Minibinder variants against a DUF4158 domain-containing protein

The target, from a DUF4158 domain-containing protein of Micrococcaceae: MGKATLNFMTEMITVGGFTVPVDKARRMVWEYVSEYGNWSYPAYDGYLRDAPTTDVRQQDLLAAALLNAGQQPIPTYYGLLKLLPEINRRLADPRLKGTLKEAEDDTLEAIAELYGILDEHPQHQVQLTKLSKVLHRKRPELLPLYDENIRRCYFEFGDHVRVEPVKRRKDKDRMLVWLPEVRKDLRIGVQEWNALAALAVEPPISPLRALDILGWRLVDEATPRKKRRPRRSPQP

The starting design, a 72-residue minibinder: MTLEELAEKIKRLKRTLREIIAKAEDAARKIDSEPDAYEKIIFYAEAYSEVSAMTEEVVREYKEEAEREARR

Co-folded model of the target and the binder:
């Protein structure tokens, strides 16, 4: 194979089970953040951005409603409110630091414990998906969004985890399987994730948010229209 | 509707969503000092959900029309 053949190869980026040309990834993320893009981008990614706190307050709980029109915002708010003391106790864990890309295993354990609070404290109308929407806004470089499309991105389309029993495990255990895979993707594509994130100017997004957008969009593209889930899943 | 008309409708709906969020954020800032701030947050979350559903429908129509135009 000569150098001319290599010159035709396109740079690629991987999220979960998808490896795609960077140009395609750029178009998909840009469509999301452009003025013809997804309605949730400025609302969710900008919500309370100018008044950040390290803990979750009552007003931060509205974030859960901003990524999915079909959520039940009133029951969701009350359920999250009941969890608020436990959420904030777990967020104070000193192991929760840095970025997911750079996280050591003890940080991943702390994230999994935080995302697993519903294992011990179930709440009406609150699932891991809704919890992650609140948490991501507090630590956008550390705490990933999680929903059915992202699960499918990693476990139905992924090469390494074809029979992962996510549906039958506690939330903590599912996170311990999933988080290292997200970390790996972030580490492999550092420059590409930074470039994708930079497409979002106002408000800005993290590389981790760009990963979520791309993974979600790729699953949506790969899913036949009559098999698509109801609009309870986050829309990118 | 044309692609241009659908795009303009999407812009208007996005502006409305931003206005609803601004009102929710204003209520959120007052949650410790105003007795009805909580009810306002809930009200605006429900309004957001309704307008979001309308926006999503128009975005879907835009994508379908773009596909039709690409096939021509």
């Amino acid at each position: 194979m000569g150098k001319a053949t290599l010159n035709f190869m396109t740079e690629m980026i991987t999220v979960g089970g998808f490896t795609v040309p960077v140009d395609k990834a750029r178009r998909m993320v840009w469509e999301y953040v452009s003025e013809y893009g997804n309605w949730s981008y400025p609302a969710y990614d900008g919500y309370l951005r100018d008044a950040p706190t390290t803990d979750v307050r009552q007003q931060d709980l509205l974030a859960a409603a901003l990524l999915n029109a079909g959520q039940q915002p009133i029951p969701t708010y009350y359920g999250l409110l009941k969890l608020l003391p436990e959420i904030n106790r777990r967020l104070a864990d000193p192991r929760l630091k840095g970025t997911l890309k750079e996280a050591e295993d003890d940080t991943l354990e702390a994230i999994a414990e935080l995302y697993g609070i519903l294992d011990e404290h179930p709440q009406h109308q609150v699932q891991l998906t809704k919890l992650s929407k609140v948490l991501h806004r507090k630590r956008p470089e550390l705490l990933p969004l999680y929903d059915e499309n992202i699960r499918r991105c990693y476990f139905e389309f992924g090469d390494h985890v074809r029979v992962e029993p996510v549906k039958r495990r506690k939330d903590k255990d599912r996170m311990l399987v999933w988080l290292p895979e997200v970390r790996k993707d972030l580490r492999i594509g550092v420059q590409e994730w930074n470039a994708l994130a930079a497409l979002a100017v106002e408000p800005p997004i993290s590389p981790l948010r760009a990963l979520d957008i791309l993974g979600w969009r790729l699953v949506d593209e790969a899913t036949p229209r009559k098999k698509r889930r109801p609009r309870r899943s986050p829309q990118p | 509707m044309t692609l241009e008309e659908l795009a303009e409708k999407i812009k208007r709906l996005k502006r409305t969503l931003r206005e609803i969020i601004a009102k929710a954020e204003d209520a959120a800032r007052k949650i410790d000092s105003e007795p009805d701030a909580y009810e306002k947050i809930i009200f605006y979350a429900e309004a957001y959900s309704e307008v979001s559903a309308m926006t999503e429908e128009v975005v879907r129509e835009y994508k379908e029309e773009a596909e039709r135009e690409a096939r021509r």

The site on the target spans helices and loops. One stretch runs from the loop holding E35, Y36, G37 and W39, past A43, to Y47, L48 and D50. Beside it lies a mostly helical surface formed by Q58, Q59, L62, A65, L66, P73, I74, Y77 and Y78. The binder has two helices joined by a loop, and its starting sequence cannot be placed on the target with confidence. All structures and outcomes here are computed, and none rests on a binding measurement. Each candidate is made from, and compared with, the best design so far, called the parent sequence.

1. In comparison to the parent sequence, the binder carrying S49L shows a predicted loss of affinity for the target. The swap replaces a small polar side chain on the binder's second helix with a larger hydrophobic one. Neither version has a reliable placement on the target, so there are no contacts to explain the loss. The parent sequence keeps S49.

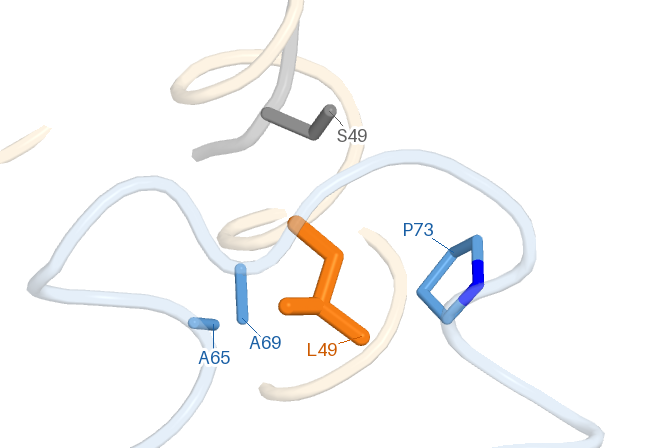
Binder swap S49L, with the old side chain in gray, the new one in orange, and target residues A65, A69 and P73 in blue. These views use one predicted model apiece and draw its polar contacts as dashes; the text counts only contacts that most of the models share.

2. Following A45S, the binder is expected to bind the target less tightly. This position is one turn earlier on the second helix, and again neither version settles into a trustworthy complex. Serine is more polar than alanine and less favorable in a helix, and either property could contribute, though the structures cannot confirm it. A45 stays.

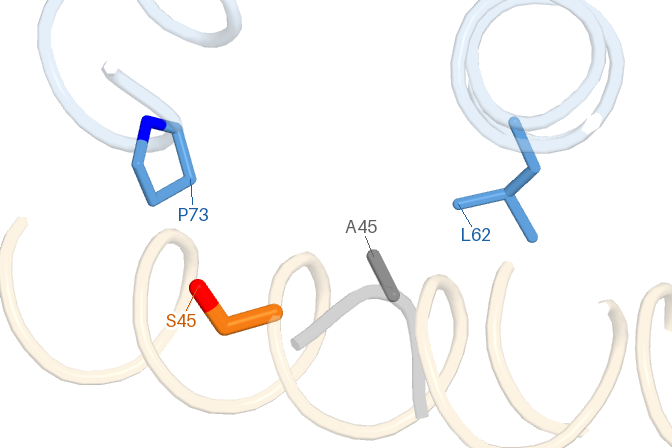
Binder swap A45S, shown with target residues L62 and P73.

3. A24L/Y38L is likely an improvement. The binder now takes up a well-defined position, with L24 on its first helix resting against target Y47 and L66, and L38 on its second helix against target Y77. Both leucines meet aromatic or aliphatic surface, which plausibly gives each helix a hydrophobic foothold. Because the swaps arrive together, the gain cannot be assigned to either one. Both pass into the parent sequence.

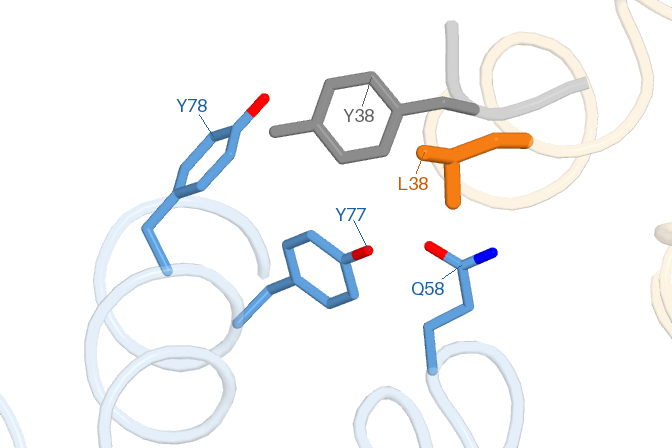
Binder swap Y38L, shown with target residues Q58, Y77 and Y78.

4. L38A likely makes the design a looser binder than the parent sequence. Binder L38 lies against the ring of target Y77, whereas alanine gives up that contact and only grazes target Y78. The start of the second helix appears to need a side chain long enough to reach the tyrosine surface, and a methyl group falls short. L38 is retained.

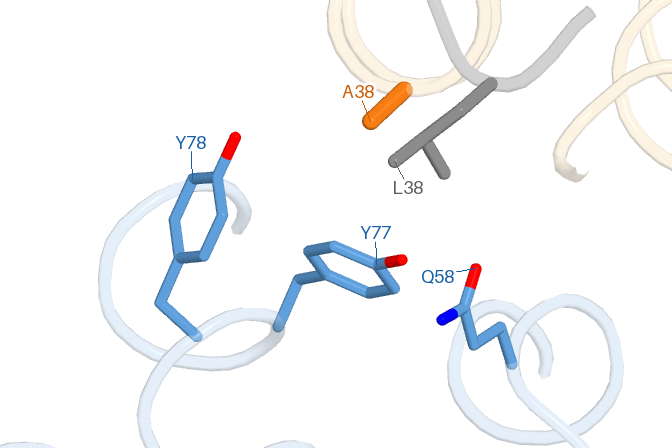
Binder swap L38A, shown with target residues Q58, Y77 and Y78.

5. The I42L variant is predicted to bind the target far more avidly than the parent sequence. On the binder's second helix, I42 contacts only target I74, while L42 keeps that partner and also reaches target Y77 and Y78. The two side chains are the same size, but leucine branches one carbon farther from the backbone, which probably lets it fit this hydrophobic cluster more fully. Elsewhere, binder I10 loses its contact with target Y36, evidently an affordable cost. I42L joins the parent sequence.

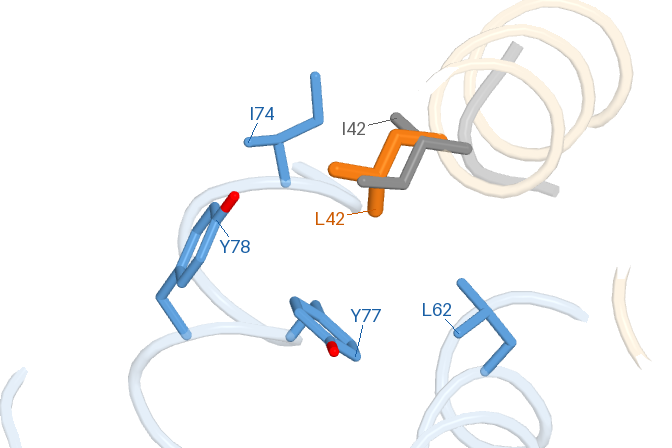
Binder swap I42L, shown with target residues L62, I74, Y77 and Y78.

6. Introducing E56V into the binder sharply decreases its predicted affinity for the target. E56, farther along the second helix, lies against target W39, and with valine there the complex can no longer be modelled reliably. Valine branches right next to the backbone and is a poorer helix former, so it may disturb the helix or sit badly beside the tryptophan. A more hydrophobic residue is not automatically a better neighbor for an aromatic ring. The parent sequence keeps E56.

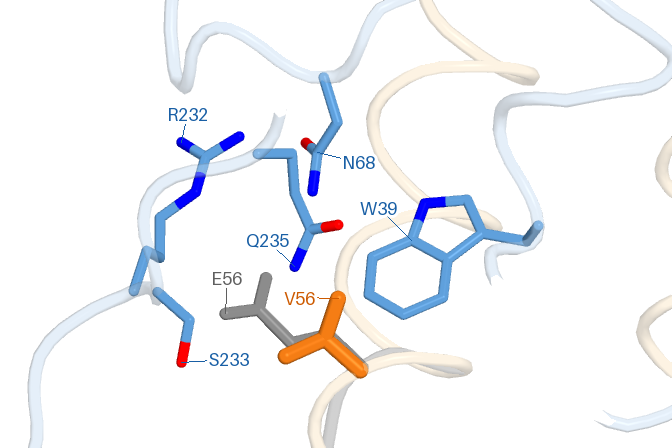
Binder swap E56V, with the variant laid onto the earlier design's pose, shown with target residues W39, N68, R232, S233 and Q235.

7. In comparison to the parent sequence, the binder carrying I21A shows a gain in predicted affinity. I21 on the first helix presses against target A43 and L66, and alanine only brushes them. Meanwhile binder S52, on the other helix, gains a hydrogen bond to target W39. One reading is that isoleucine is too bulky for this spot, and that trimming it lets the binder seat better as a whole. I21A is carried forward.

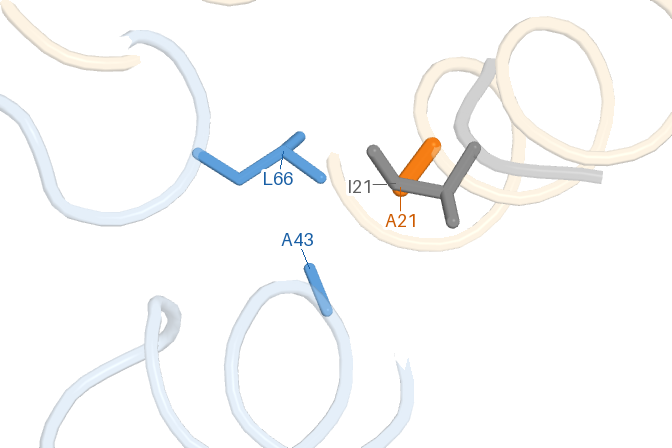
Binder swap I21A, shown with target residues A43 and L66.

8. Following A28L, the binder is expected to bind the target much less tightly. A28, near the end of the first helix, nestles among target Y47, L48 and Q59. With leucine in its place, the binder has no dependable position on the target. The methyl group probably fills the available space already, so a larger side chain would push the helix away however well its chemistry suits its neighbors. A28 stays.

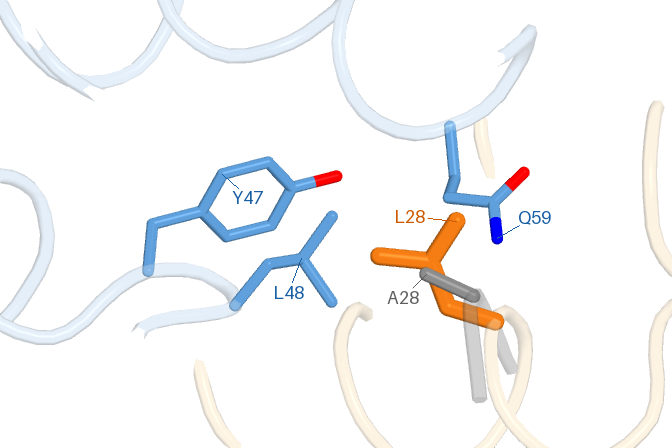
Binder swap A28L, shown with target residues Y47, L48 and Q59.

9. K14L/L42E is likely a major setback. In the parent sequence, K14 on the first helix hydrogen bonds to the backbone of target E35, Y36 and G37 and lies along target W39, while binder L42 sits among target I74, Y77 and Y78. The variant yields no credible complex. A leucine side chain cannot make those hydrogen bonds, and glutamate brings a charge to a hydrophobic cluster. Either could be damaging, and this candidate does not separate them. Neither swap is kept.

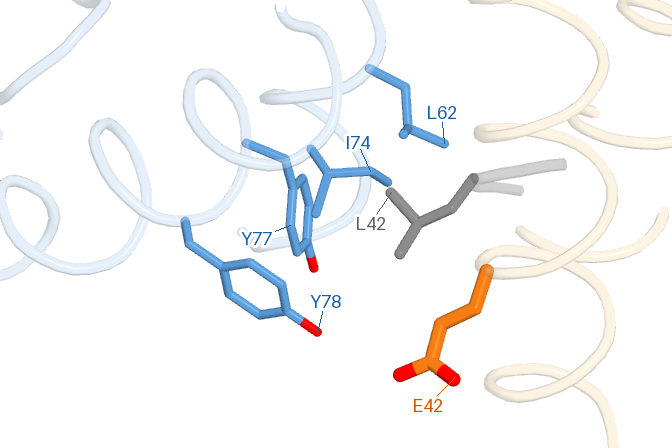
Binder swap L42E, shown with target residues L62, I74, Y77 and Y78.

10. E56W likely makes the binder neither tighter nor looser than the parent sequence. Tryptophan preserves the glutamate's contact with target W39 and also touches target R231 and P234. These new partners lie in the target's C-terminal stretch, whose many basic residues and prolines suggest flexibility, so contact there may be worth little. The position evidently has room for a large side chain, but the parent sequence keeps E56.

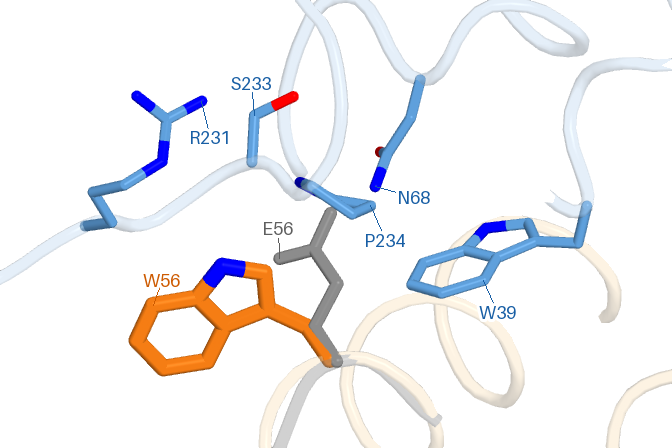
Binder swap E56W, shown with target residues W39, N68, R231, S233 and P234.

11. The A45E variant is predicted to bind the target far less avidly than the parent sequence. Binder A45 sits against target P73, and with glutamate there the binder's placement becomes uncertain. The second helix seems to pass close to the target at this point, leaving a longer, charged side chain little room and little access to water. That would also fit the earlier loss with the polar serine. A45 is retained.

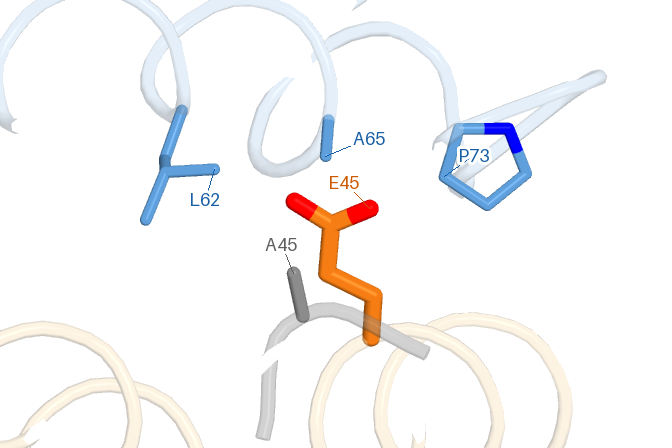
Binder swap A45E, shown with target residues L62, A65 and P73.

12. Introducing L38Y/A45W into the binder greatly decreases its predicted affinity. The parent sequence sets L38 against target Y77 and A45 against target P73, whereas the variant finds no reliable way to sit on the target. Tryptophan is probably too large for the space at binder position 45, and tyrosine restores the residue that the starting design has at position 38. The share of the loss due to each is unknown, and both are dropped.

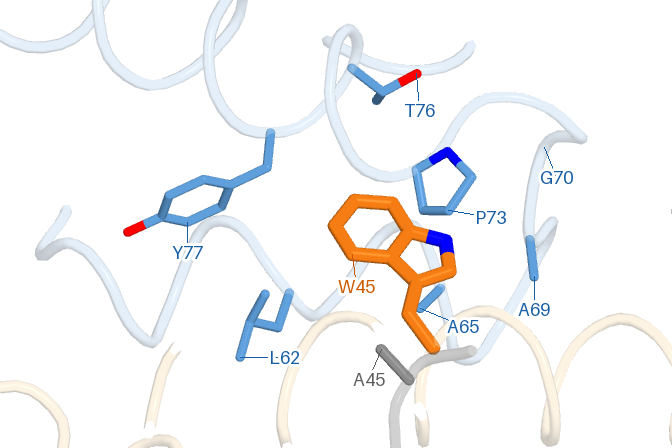
Binder swap A45W, shown with target residues L62, A65, A69, G70, P73, T76 and Y77.

13. In comparison to the parent sequence, the binder carrying E46R/E56S shows essentially no change in predicted affinity. On the second helix, E46 touches target P73 and I74, while arginine touches only I74. Serine at binder position 56 stays in contact with target W39. Elsewhere, binder Y48 gains a hydrogen bond to the backbone of W39, and binder A45 loses its contact with P73. These small shifts may cancel, and the result suggests that neither glutamate's charge is essential. The parent sequence is unchanged.

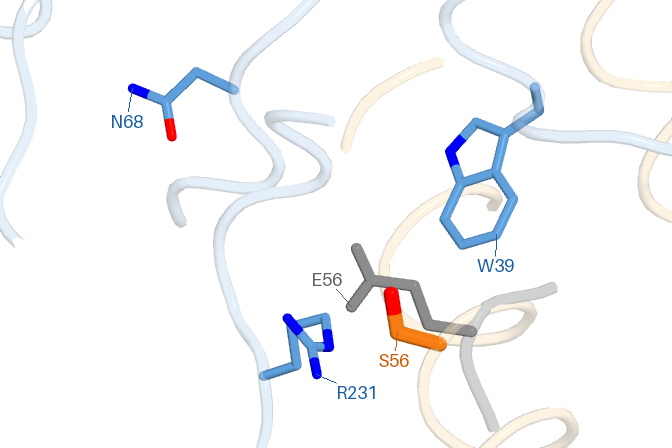
Binder swap E56S, shown with target residues W39, N68 and R231.

14. Following A28P, the binder is expected to hold the target far less tightly. Proline keeps the alanine's contact with target Q59 but loses target Y47 and L48. The rest of the interface shifts too: binder K14 picks up contacts with target S34 and E35, binder R18 meets target P42, and binder S49 leaves target P73. Proline lacks the backbone NH that a helix needs, so it probably distorts the end of the first helix, and the new contacts do not compensate. A28 stays.

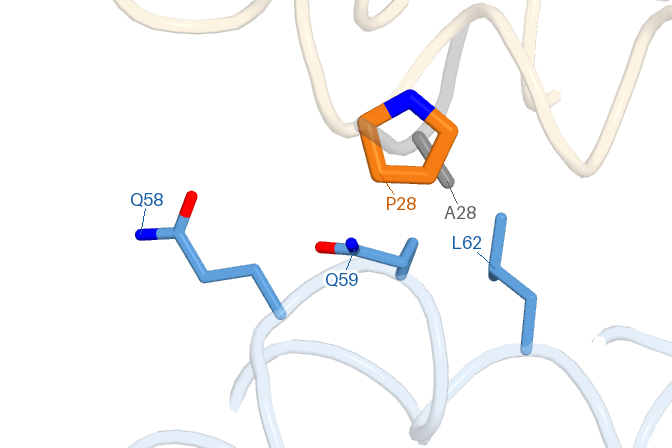
Binder swap A28P, with the old binder laid onto the new pose, shown with target residues Q58, Q59 and L62.

15. K14Y/A28T is likely a setback. Tyrosine at binder position 14 lies along target Y36, G37, N38 and W39 and keeps a hydrogen bond to the backbone of G37, but not the lysine's bonds to E35 and Y36. Threonine at binder position 28 touches target Y47 and Q59 and loses L48. Nearby, binder E25 comes away from target Y47, while binder L24 gains contact with target L66. Both swaps give up something, so this candidate alone cannot show which is responsible. Neither is carried forward.

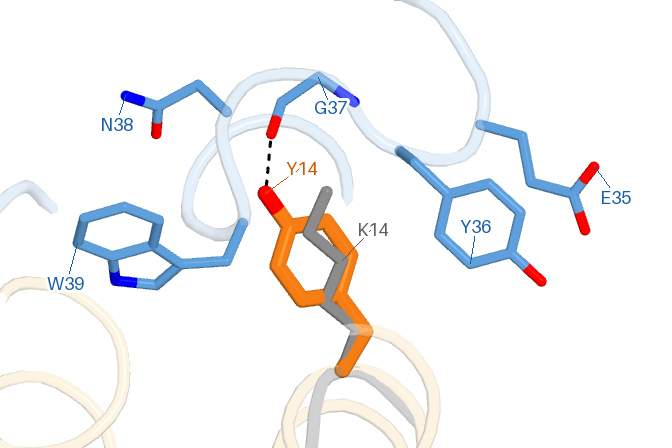
Binder swap K14Y, shown with target residues E35, Y36, G37, N38 and W39.

16. R29H is predicted to leave the binder neither tighter nor looser than the parent sequence. R29, at the end of the first helix, rests on target L48 and forms a salt bridge with target D50. Histidine keeps the L48 contact and makes a hydrogen bond to D50, which may be an adequate substitute. Binder Y48 also gains a hydrogen bond to the backbone of target W39, while binder A28 loses target L48 and binder E25 comes close to the like charge of D50. With no net benefit, R29 is retained.

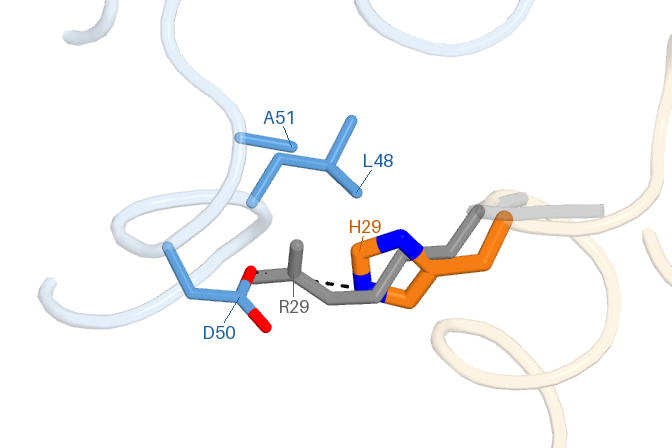
Binder swap R29H, shown with target residues L48, D50 and A51.

17. The A28T variant is predicted to bind the target much less avidly than the parent sequence. Threonine again touches target Y47 and Q59 but not L48. Binder E25 loses its packing against target Y47 and L48, binder A45 leaves target P73, and binder K63 approaches the like charge of target R217, although binder L24 gains target L66. The branched side chain seems to wedge the first helix away from the target's Y47 and L48. Since A28T alone fares worse than K14Y/A28T, threonine probably accounts for that earlier loss, and tyrosine may even soften it. A28 stays.

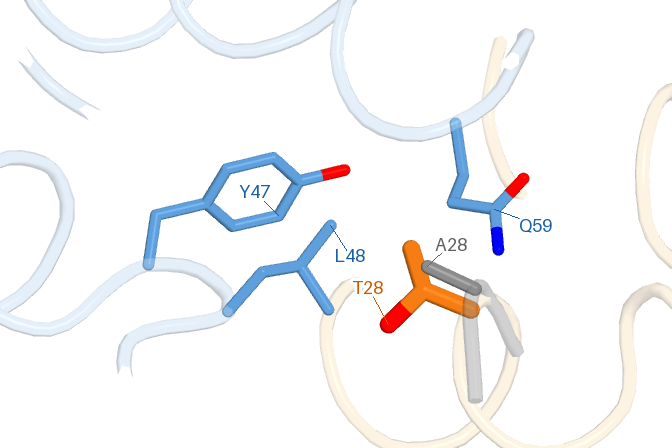
Binder swap A28T, shown with target residues Y47, L48 and Q59.

The best design of the series is candidate 7, which differs from the start by I21A/A24L/Y38L/I42L. It is predicted to bind far better than the starting design, and its interface is modelled with confidence.

Its sequence: MTLEELAEKIKRLKRTLREIAAKLEDAARKIDSEPDALEKILFYAEAYSEVSAMTEEVVREYKEEAEREARR

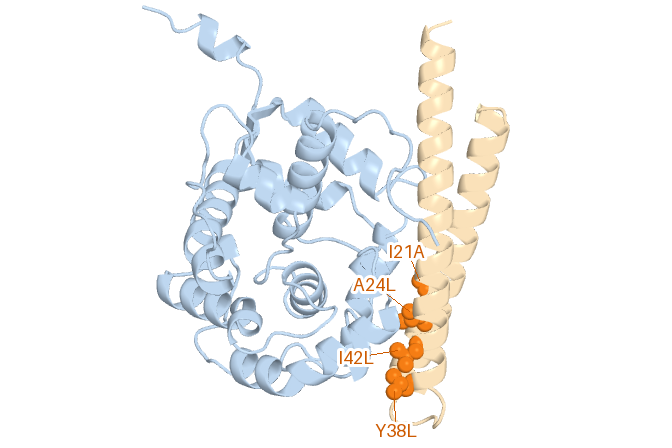
The whole final complex, with the target in pale blue, the binder in pale orange, and the side chains that differ from the start as orange spheres.

Against this target, the predictions favor a binder that pairs well-placed leucines with small residues where the helices appear to run close to the surface. Leucine at binder position 42 engages target I74, Y77 and Y78 and does far better than isoleucine. Leucine at binder position 38 reaches target Y77 where alanine cannot. Binder L24 covers target Y47, though its contribution is never tested alone. Alanine is the favored residue at binder positions 21, 28 and 45, which face target A43 and L66, the recess at Y47, L48 and Q59, and P73, respectively.

Around this core, the modelled interface surrounds target W39 with binder K14, L17, Y48, S52, T55 and E56. Binder K14 also hydrogen bonds to the backbone of the neighboring target loop, although lysine is not shown to be indispensable. Binder position 29 does about equally well with arginine or histidine, each a polar partner for target D50. Binder position 56 accepts tryptophan, or serine alongside E46R, without gain.

The predictions weigh most heavily against leucine, threonine or proline at binder position 28, glutamate at 45 and valine at 56. Serine at 45 is also disfavored, and tryptophan at 45 and glutamate at 42 are suspect, though each appears only in a double swap. Overall, they favor side chains whose shape fits the available space over those that simply add bulk or hydrophobicity.